Researcher: The target is a 2Fe-2S ferredoxin from Pseudobdellovibrionaceae: MSGYKQHLFICTNSPDREGKCGSKGSEELRLALKQRCGKEFGKDVRVNASGCLGHCERGIAAVLYPQGEWFLDLAKEDQEVLFRAVQEKIK

The starting binder is a nanobody, numbered sequentially along its chain: QVQLQESGGGLVQAGGSLRLSCAASAADISSYYMGWYRQAPGKERAAAAAAYPDGYTSAADSVKGRFTISRDNAKNTVYLQMNSLKPEDTAVYYCAAGLFGRIFWKYWGQGTQVTVSS

Predicted complex (target, then binder):
Amino acid sequence: MSGYKQHLFICTNSPDREGKCGSKGSEELRLALKQRCGKEFGKDVRVNASGCLGHCERGIAAVLYPQGEWFLDLAKEDQEVLFRAVQEKIK
Amino acid sequence: QVQLQESGGGLVQAGGSLRLSCAASAADISSYYMGWYRQAPGKERAAAAAAYPDGYTSAADSVKGRFTISRDNAKNTVYLQMNSLKPEDTAVYYCAAGLFGRIFWKYWGQGTQVTVSS
């Protein structure tokens, strides 16, 4: 049965194209969150890279499921925002 | 709907200080995540500092020790104290207000220009 309570999807689309999530450092953000969430929440949380989430013009974009909560206009430095979003849902 | 207005930008010499204000109206910001972002010409927008509802504050590594964010809920205002300014701090500074929900960074100001001369 499901081992994940939360799924965080972070767009890493088109790292070589200006204006896309991948060109704004989203993979760095994703890797940092994967390590931190893995350490703190183990199997309760999955941190995923995704292709285009439909919001690359407002990138970096991420979404938290099952709630469907969106995070747009993120910078690569916004690890703490996303970590707390996950933490709020695991409690 | 929260409306955010930045002020306090301007021209300053390297090594100087500036204090930015972000005045909020139409809603109380005490429960909002507040952030300062900056964007230099031709560069990606970067986080500068954040103040969370529980009192947590942070600053990006590039400005740590020089920039301090503070929040005054009674005045419905967030401040960015910028000390030891450098030419690379030249940017438009934007205030943002966020809540967990459908879209996090929900409200943005129009920005205030900071120019640091050498």

Modeller: None of these binders has been made or tested; structures and outcomes alike are predictions.

Researcher: The first step is Phe100Val/Ile103Met in the binder's CDR3. Phe100 rests against the target's Phe71, Arg84, Ala85 and Glu88, and Ile103 against its Leu72. Does this improve binding?

Modeller: No, a large regression is predicted, with no reliable placement on the target. Valine may be too small to replace the ring, though either substitution could be responsible.

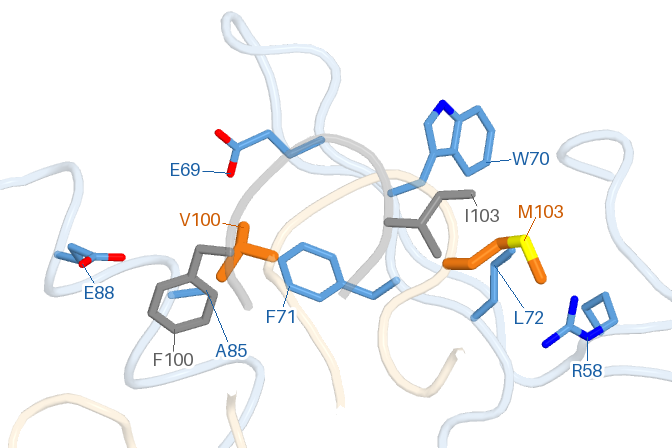
Phe100Val/Ile103Met, with old side chains gray, new ones orange, and target residues including Phe71, Leu72 and Glu88 blue. The close-ups each come from a single predicted structure, whose polar contacts are dashed; the description keeps to bonds found in a majority of the models.

Researcher: Binder Phe104 lies against target Phe71 and Val81 and forms a backbone hydrogen bond with Trp70. Is Phe100Val/Phe104Leu beneficial, detrimental or neutral?

Modeller: Strongly detrimental, by prediction. No clear binding mode emerges, perhaps because removing both rings costs too much nonpolar contact.

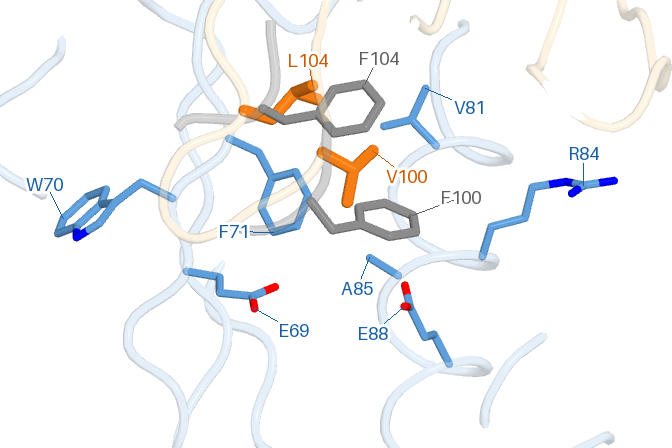
Phe100Val/Phe104Leu beside target Trp70, Phe71 and Val81.

Researcher: In CDR2, Tyr52 contacts target Glu80, Val81 and Arg84 and hydrogen-bonds to Val81's backbone. Does Tyr52Leu tend to improve or spoil binding?

Modeller: It is expected to spoil it badly. The binder's position becomes uncertain, suggesting that branched leucine cannot stand in for a flat ring.

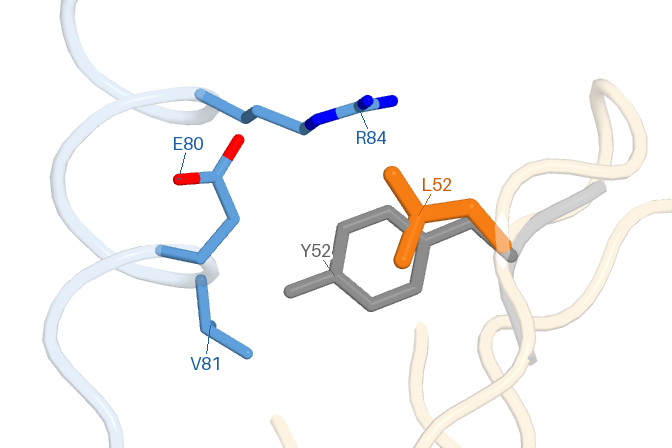
Tyr52Leu overlaid on the earlier pose, with target Glu80, Val81 and Arg84.

Researcher: How does Tyr52Phe/Phe100Arg, changing two rings that touch target Arg84, affect affinity?

Modeller: Predicted affinity increases greatly, and this becomes the running best. Phe52 keeps tyrosine's packing without its hydrogen bond. Arg100 forms salt bridges with target Glu69 and Glu88 and bonds to Ala85's backbone, despite the like charge of Lys89 nearby. Binder Tyr33, Tyr56 and the Ala47 backbone gain hydrogen bonds to target Glu88, Glu80 and Glu77, respectively. Charge pairing plausibly helps, but neither substitution is isolated.

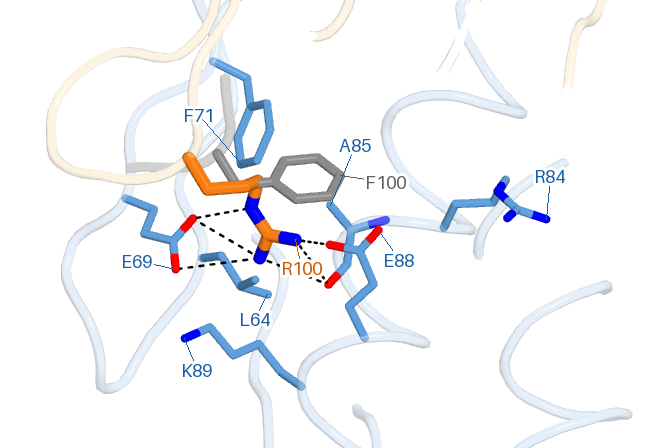
Phe100Arg among target Glu69, Ala85, Glu88 and Lys89.

Researcher: Could Phe104Leu alone, at the contact with target Phe71 and Val81, weaken the running best's interaction?

Modeller: Yes, it is predicted to weaken it severely, leaving no dependable arrangement. Leucine is still hydrophobic, so the ring's shape probably matters.

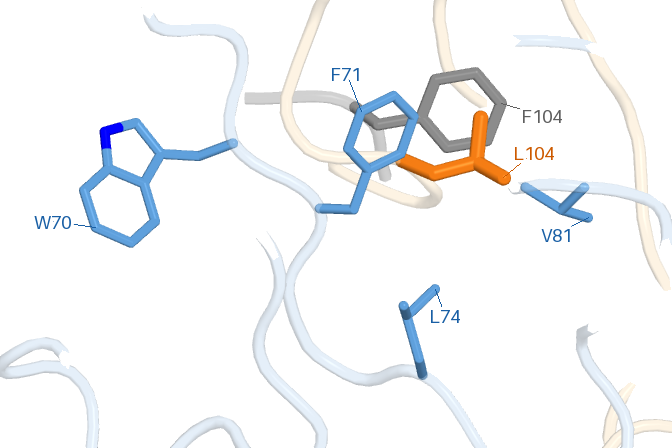
Phe104Leu overlaid on the earlier pose, with target Phe71 and Val81.

Researcher: Phe52Tyr/Phe104Ser changes two rings touching target Val81. Is that an improvement?

Modeller: No, a large computed regression, without a trustworthy placement. Since the starting design accommodates Tyr52, small, polar Ser104 is the likelier cause.

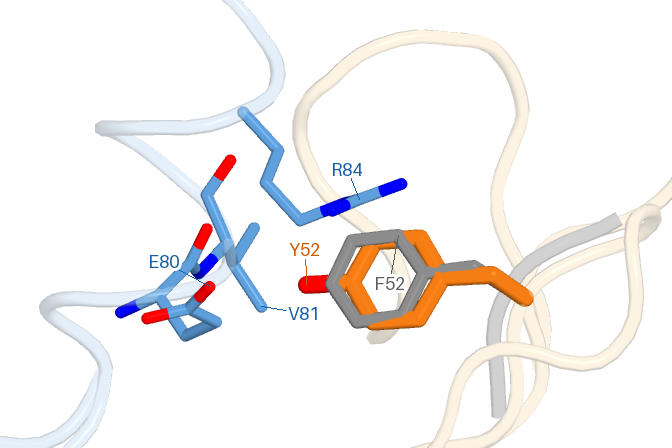
Phe52Tyr overlaid on the earlier pose, with target Glu80, Val81 and Arg84.

Researcher: CDR3's Trp105 only grazes target Arg58, Leu72, Asp73, Leu74 and Val81. Which label fits Trp105Ile: beneficial, detrimental or neutral?

Modeller: Heavily detrimental in the prediction. Ile105 settles against target Leu72 and Arg100 against Phe71, but binder Tyr33, Tyr37 and Glu44 lose contacts with target Glu88, Ala75 and Lys24, respectively. Tryptophan's bulk may help orient the whole binder.

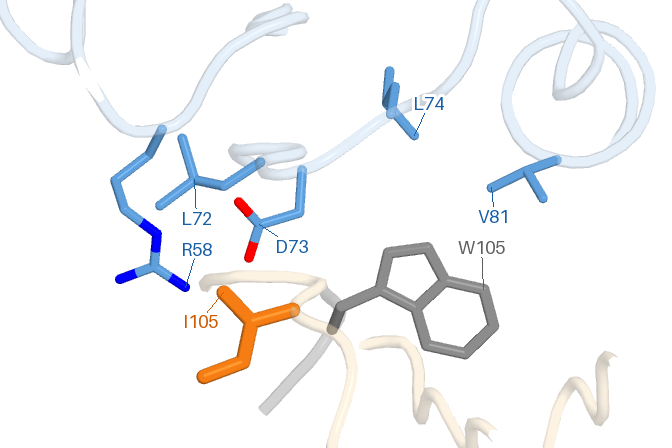
Trp105Ile beside target Arg58, Leu72 and Asp73.

Researcher: Would Phe52His, against target Glu80, Val81 and Arg84, improve or spoil binding?

Modeller: It spoils modelled binding considerably, and no convincing complex forms. Histidine is aromatic, but probably too small and polar for this patch.

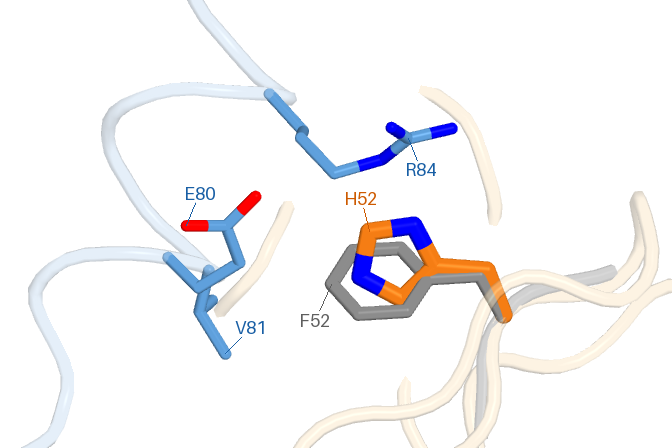
Phe52His overlaid on the earlier pose, with target Glu80, Val81 and Arg84.

Researcher: CDR2's Ser58 touches target Glu80, while CDR3's Leu99 has no consistent target contact. What does Ser58Phe/Leu99Arg do to affinity?

Modeller: No discernible effect is predicted, so neither is kept. Phe58 still touches Glu80, Arg99 finds no lasting partner, and binder Tyr56 loses its packing against target Glu80 and Arg84. Any benefit from the new ring may be offset by that loss.

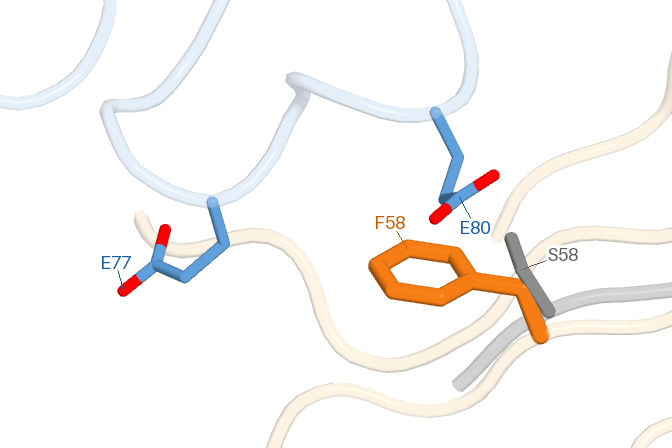
Ser58Phe beside target Glu77 and Glu80.

Researcher: In CDR3, Gly101 brushes target Gly68, Glu69 and Trp70, and Arg102 pairs with Trp70 backbone to backbone. Could Gly101Phe/Arg102Lys weaken the interaction?

Modeller: Yes, a sharp weakening is expected, with the binding mode unresolved. The loop may need glycine's smallness or flexibility, although lysine could contribute.

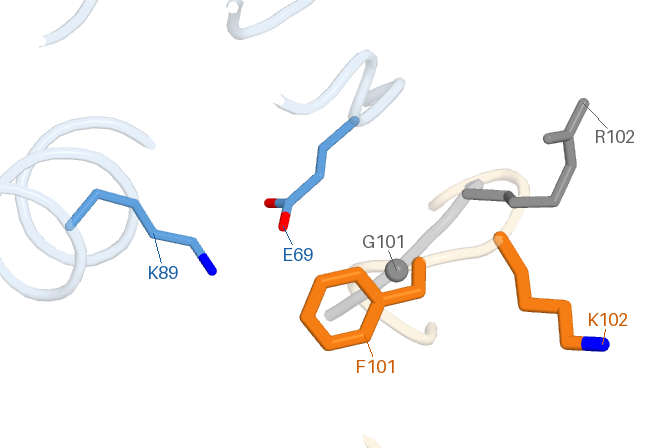
Gly101Phe/Arg102Lys beside target Glu69 and Lys89.

Researcher: CDR2's Asp54 forms a salt bridge with target Arg84, which Phe52 also touches. Does Phe52Ile/Asp54Glu improve binding?

Modeller: No, predicted binding regresses badly, and the placement is unreliable. Glutamate keeps the charge, so ring loss is the stronger suspect, as with Leu52, but the longer acid may also fit poorly.

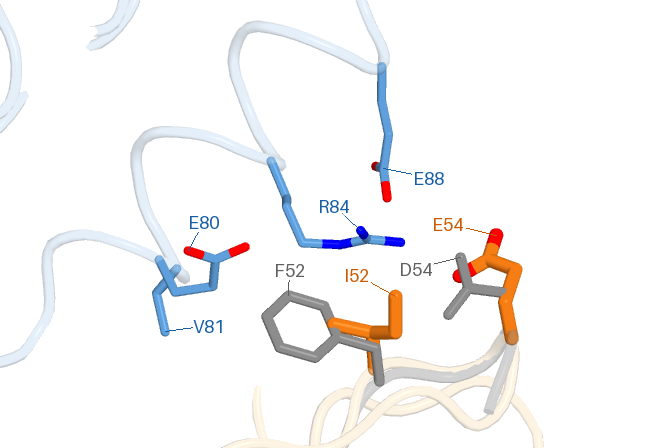
Phe52Ile/Asp54Glu overlaid on the earlier pose, with target Val81 and Arg84.

Researcher: Binder Arg100 bridges target Glu69 and Glu88. Is Arg100Pro beneficial, detrimental or neutral?

Modeller: Very detrimental, as computed, with no well-defined complex. Proline removes the positive charge and constrains the backbone; either might explain it.

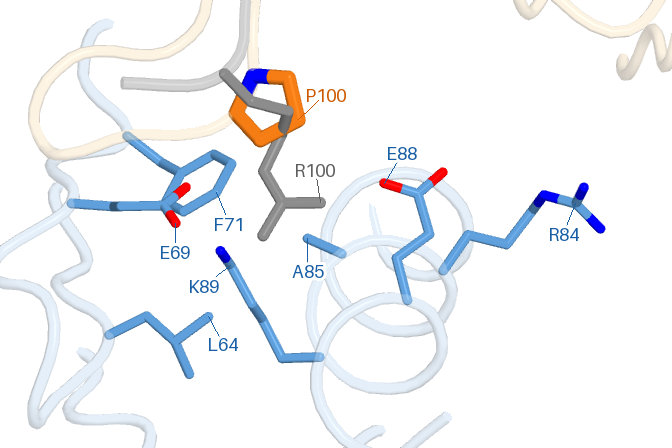
Arg100Pro overlaid on the earlier pose, with target Glu69 and Glu88.

Researcher: Does Ile103Asp/Phe104Tyr, changing the side chains against target Leu72, Phe71 and Val81, tend to help or spoil binding?

Modeller: It is predicted to spoil it severely, leaving the orientation in doubt. Burying a charge or a hydroxyl against these nonpolar residues is probably costly.

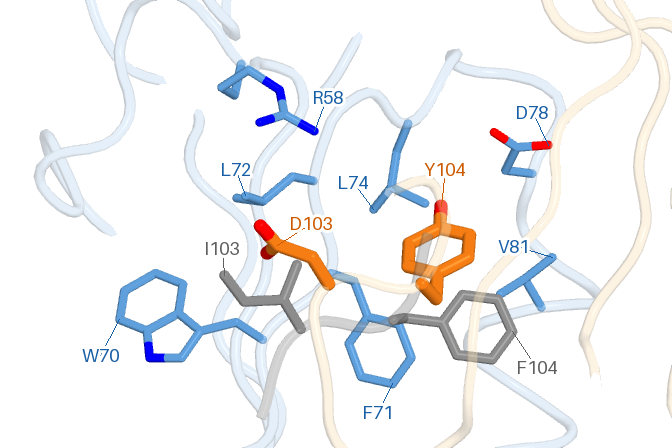
Ile103Asp/Phe104Tyr beside target Phe71, Leu72 and Val81.

Researcher: Evaluate the effect on affinity of Phe104Trp, again facing target Phe71 and Val81.

Modeller: Computed affinity decreases greatly. Trp104 keeps those contacts and the backbone bond to target Trp70, and also reaches Leu74. However, binder Tyr33 loses its bond to target Glu88, and Arg45 its packing against Asp73. The larger ring may shift the binder, though the contacts hardly explain so large a drop.

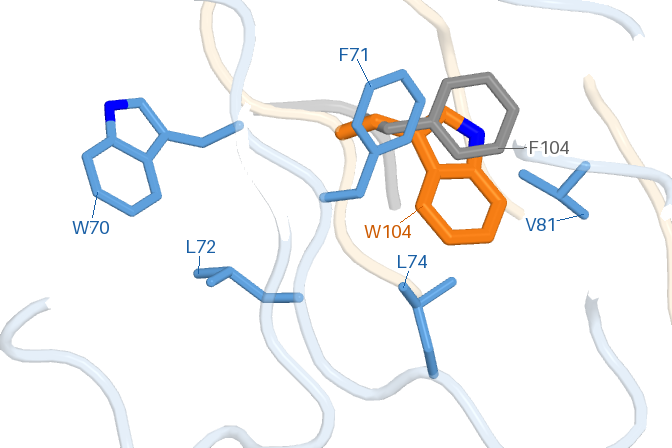
Phe104Trp beside target Phe71, Leu74 and Val81.

Researcher: In CDR2, Asp54 pairs with target Arg84, while Tyr56 leans on Arg84 and Glu80 and hydrogen-bonds to the latter. Could Asp54Gln/Tyr56Gln weaken binding?

Modeller: Yes, greatly, according to the prediction, which yields no credible placement. Glutamines presumably replace neither the charge nor the broad ring.

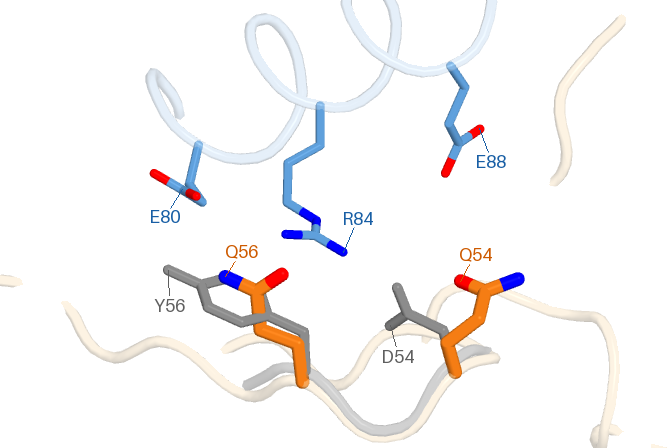
Asp54Gln/Tyr56Gln overlaid on the earlier pose, with target Glu80 and Arg84.

Researcher: Binder Gly101 and Phe104 both adjoin target Trp70. Is Gly101Leu/Phe104Leu an improvement?

Modeller: No, a large predicted regression, with uncertain geometry. Phe104Leu does that alone, so this says little about position 101.

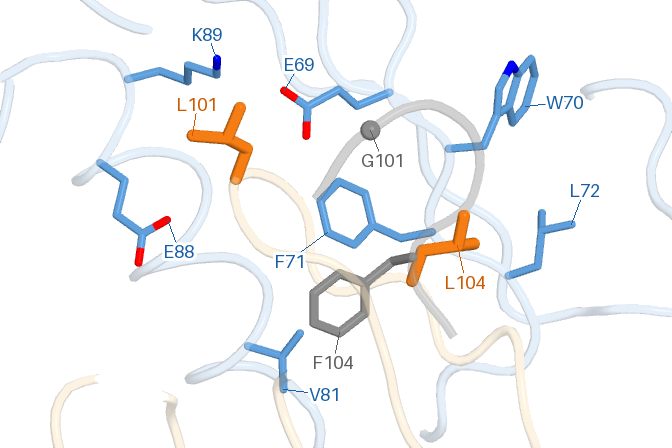
Gly101Leu/Phe104Leu overlaid on the earlier pose, with target Trp70 and Phe71.

Researcher: CDR2's Ala50 makes no persistent target contact. Is Ala50Thr beneficial, detrimental or neutral?

Modeller: Beneficial in the prediction, and it joins the running best. Thr50 only skims target Asp78 and Val81, but CDR3's backbone pairing shifts. Binder Gly101, Ile103 and Trp105 gain hydrogen bonds to target Trp70, Leu72 and Arg58, respectively, while Arg102 and Phe104 lose theirs to Trp70, and Tyr33 its bond to Glu88. The benefit may be indirect, with threonine's extra bulk reseating the loop.

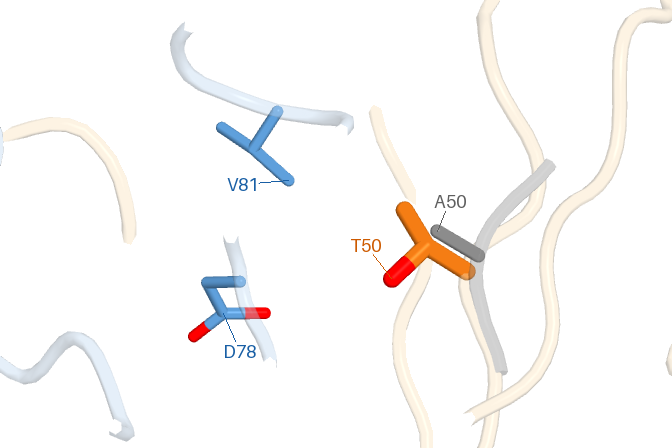
Ala50Thr beside target Asp78 and Val81.

Researcher: Which design is best overall?

Modeller: Ala50Thr/Tyr52Phe/Phe100Arg, which has a confidently modelled interface and is predicted to bind far better than the start: QVQLQESGGGLVQAGGSLRLSCAASAADISSYYMGWYRQAPGKERAAAATAFPDGYTSAADSVKGRFTISRDNAKNTVYLQMNSLKPEDTAVYYCAAGLRGRIFWKYWGQGTQVTVSS

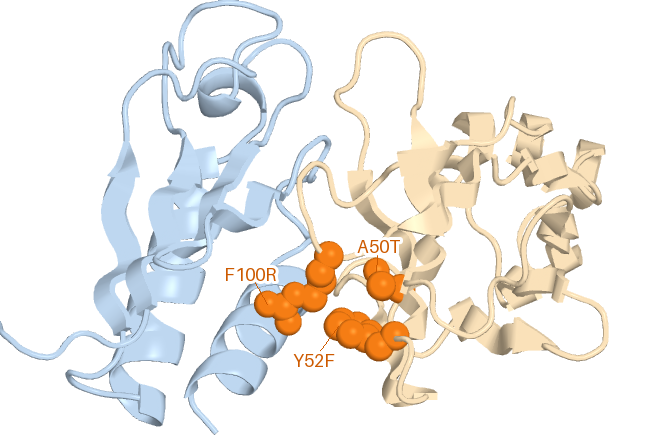
The final complex, with target pale blue, binder pale orange, and side chains differing from the start as orange spheres.

Researcher: What does this target want from a binder?

Modeller: The predictions favor a CDR3 whose backbone pairs with target Trp70 and Leu72. Binder position 104 prefers phenylalanine against target Phe71 and Val81, with both leucine and tryptophan faring much worse. Position 105 prefers tryptophan to isoleucine, and arginine at 100 suits target Glu69 and Glu88, although its gain comes together with Phe52.

Against the target helix bearing Glu80, Val81 and Arg84, they favor a six-membered aromatic ring at binder position 52, with threonine nearby at 50. The binder's acidic Asp54, aromatic Tyr56, small Gly101 and nonpolar Ile103 also look worth keeping, though that evidence comes only from paired substitutions. Framework residues Tyr37, Glu44, Arg45, Ala47, Ala60 and Trp108 extend the interface, but their preferences are unexplored.

The predictions argue against aliphatic or strongly polar replacements at 52 and 104, proline at 100, and assuming that a residue with little direct contact is free to change.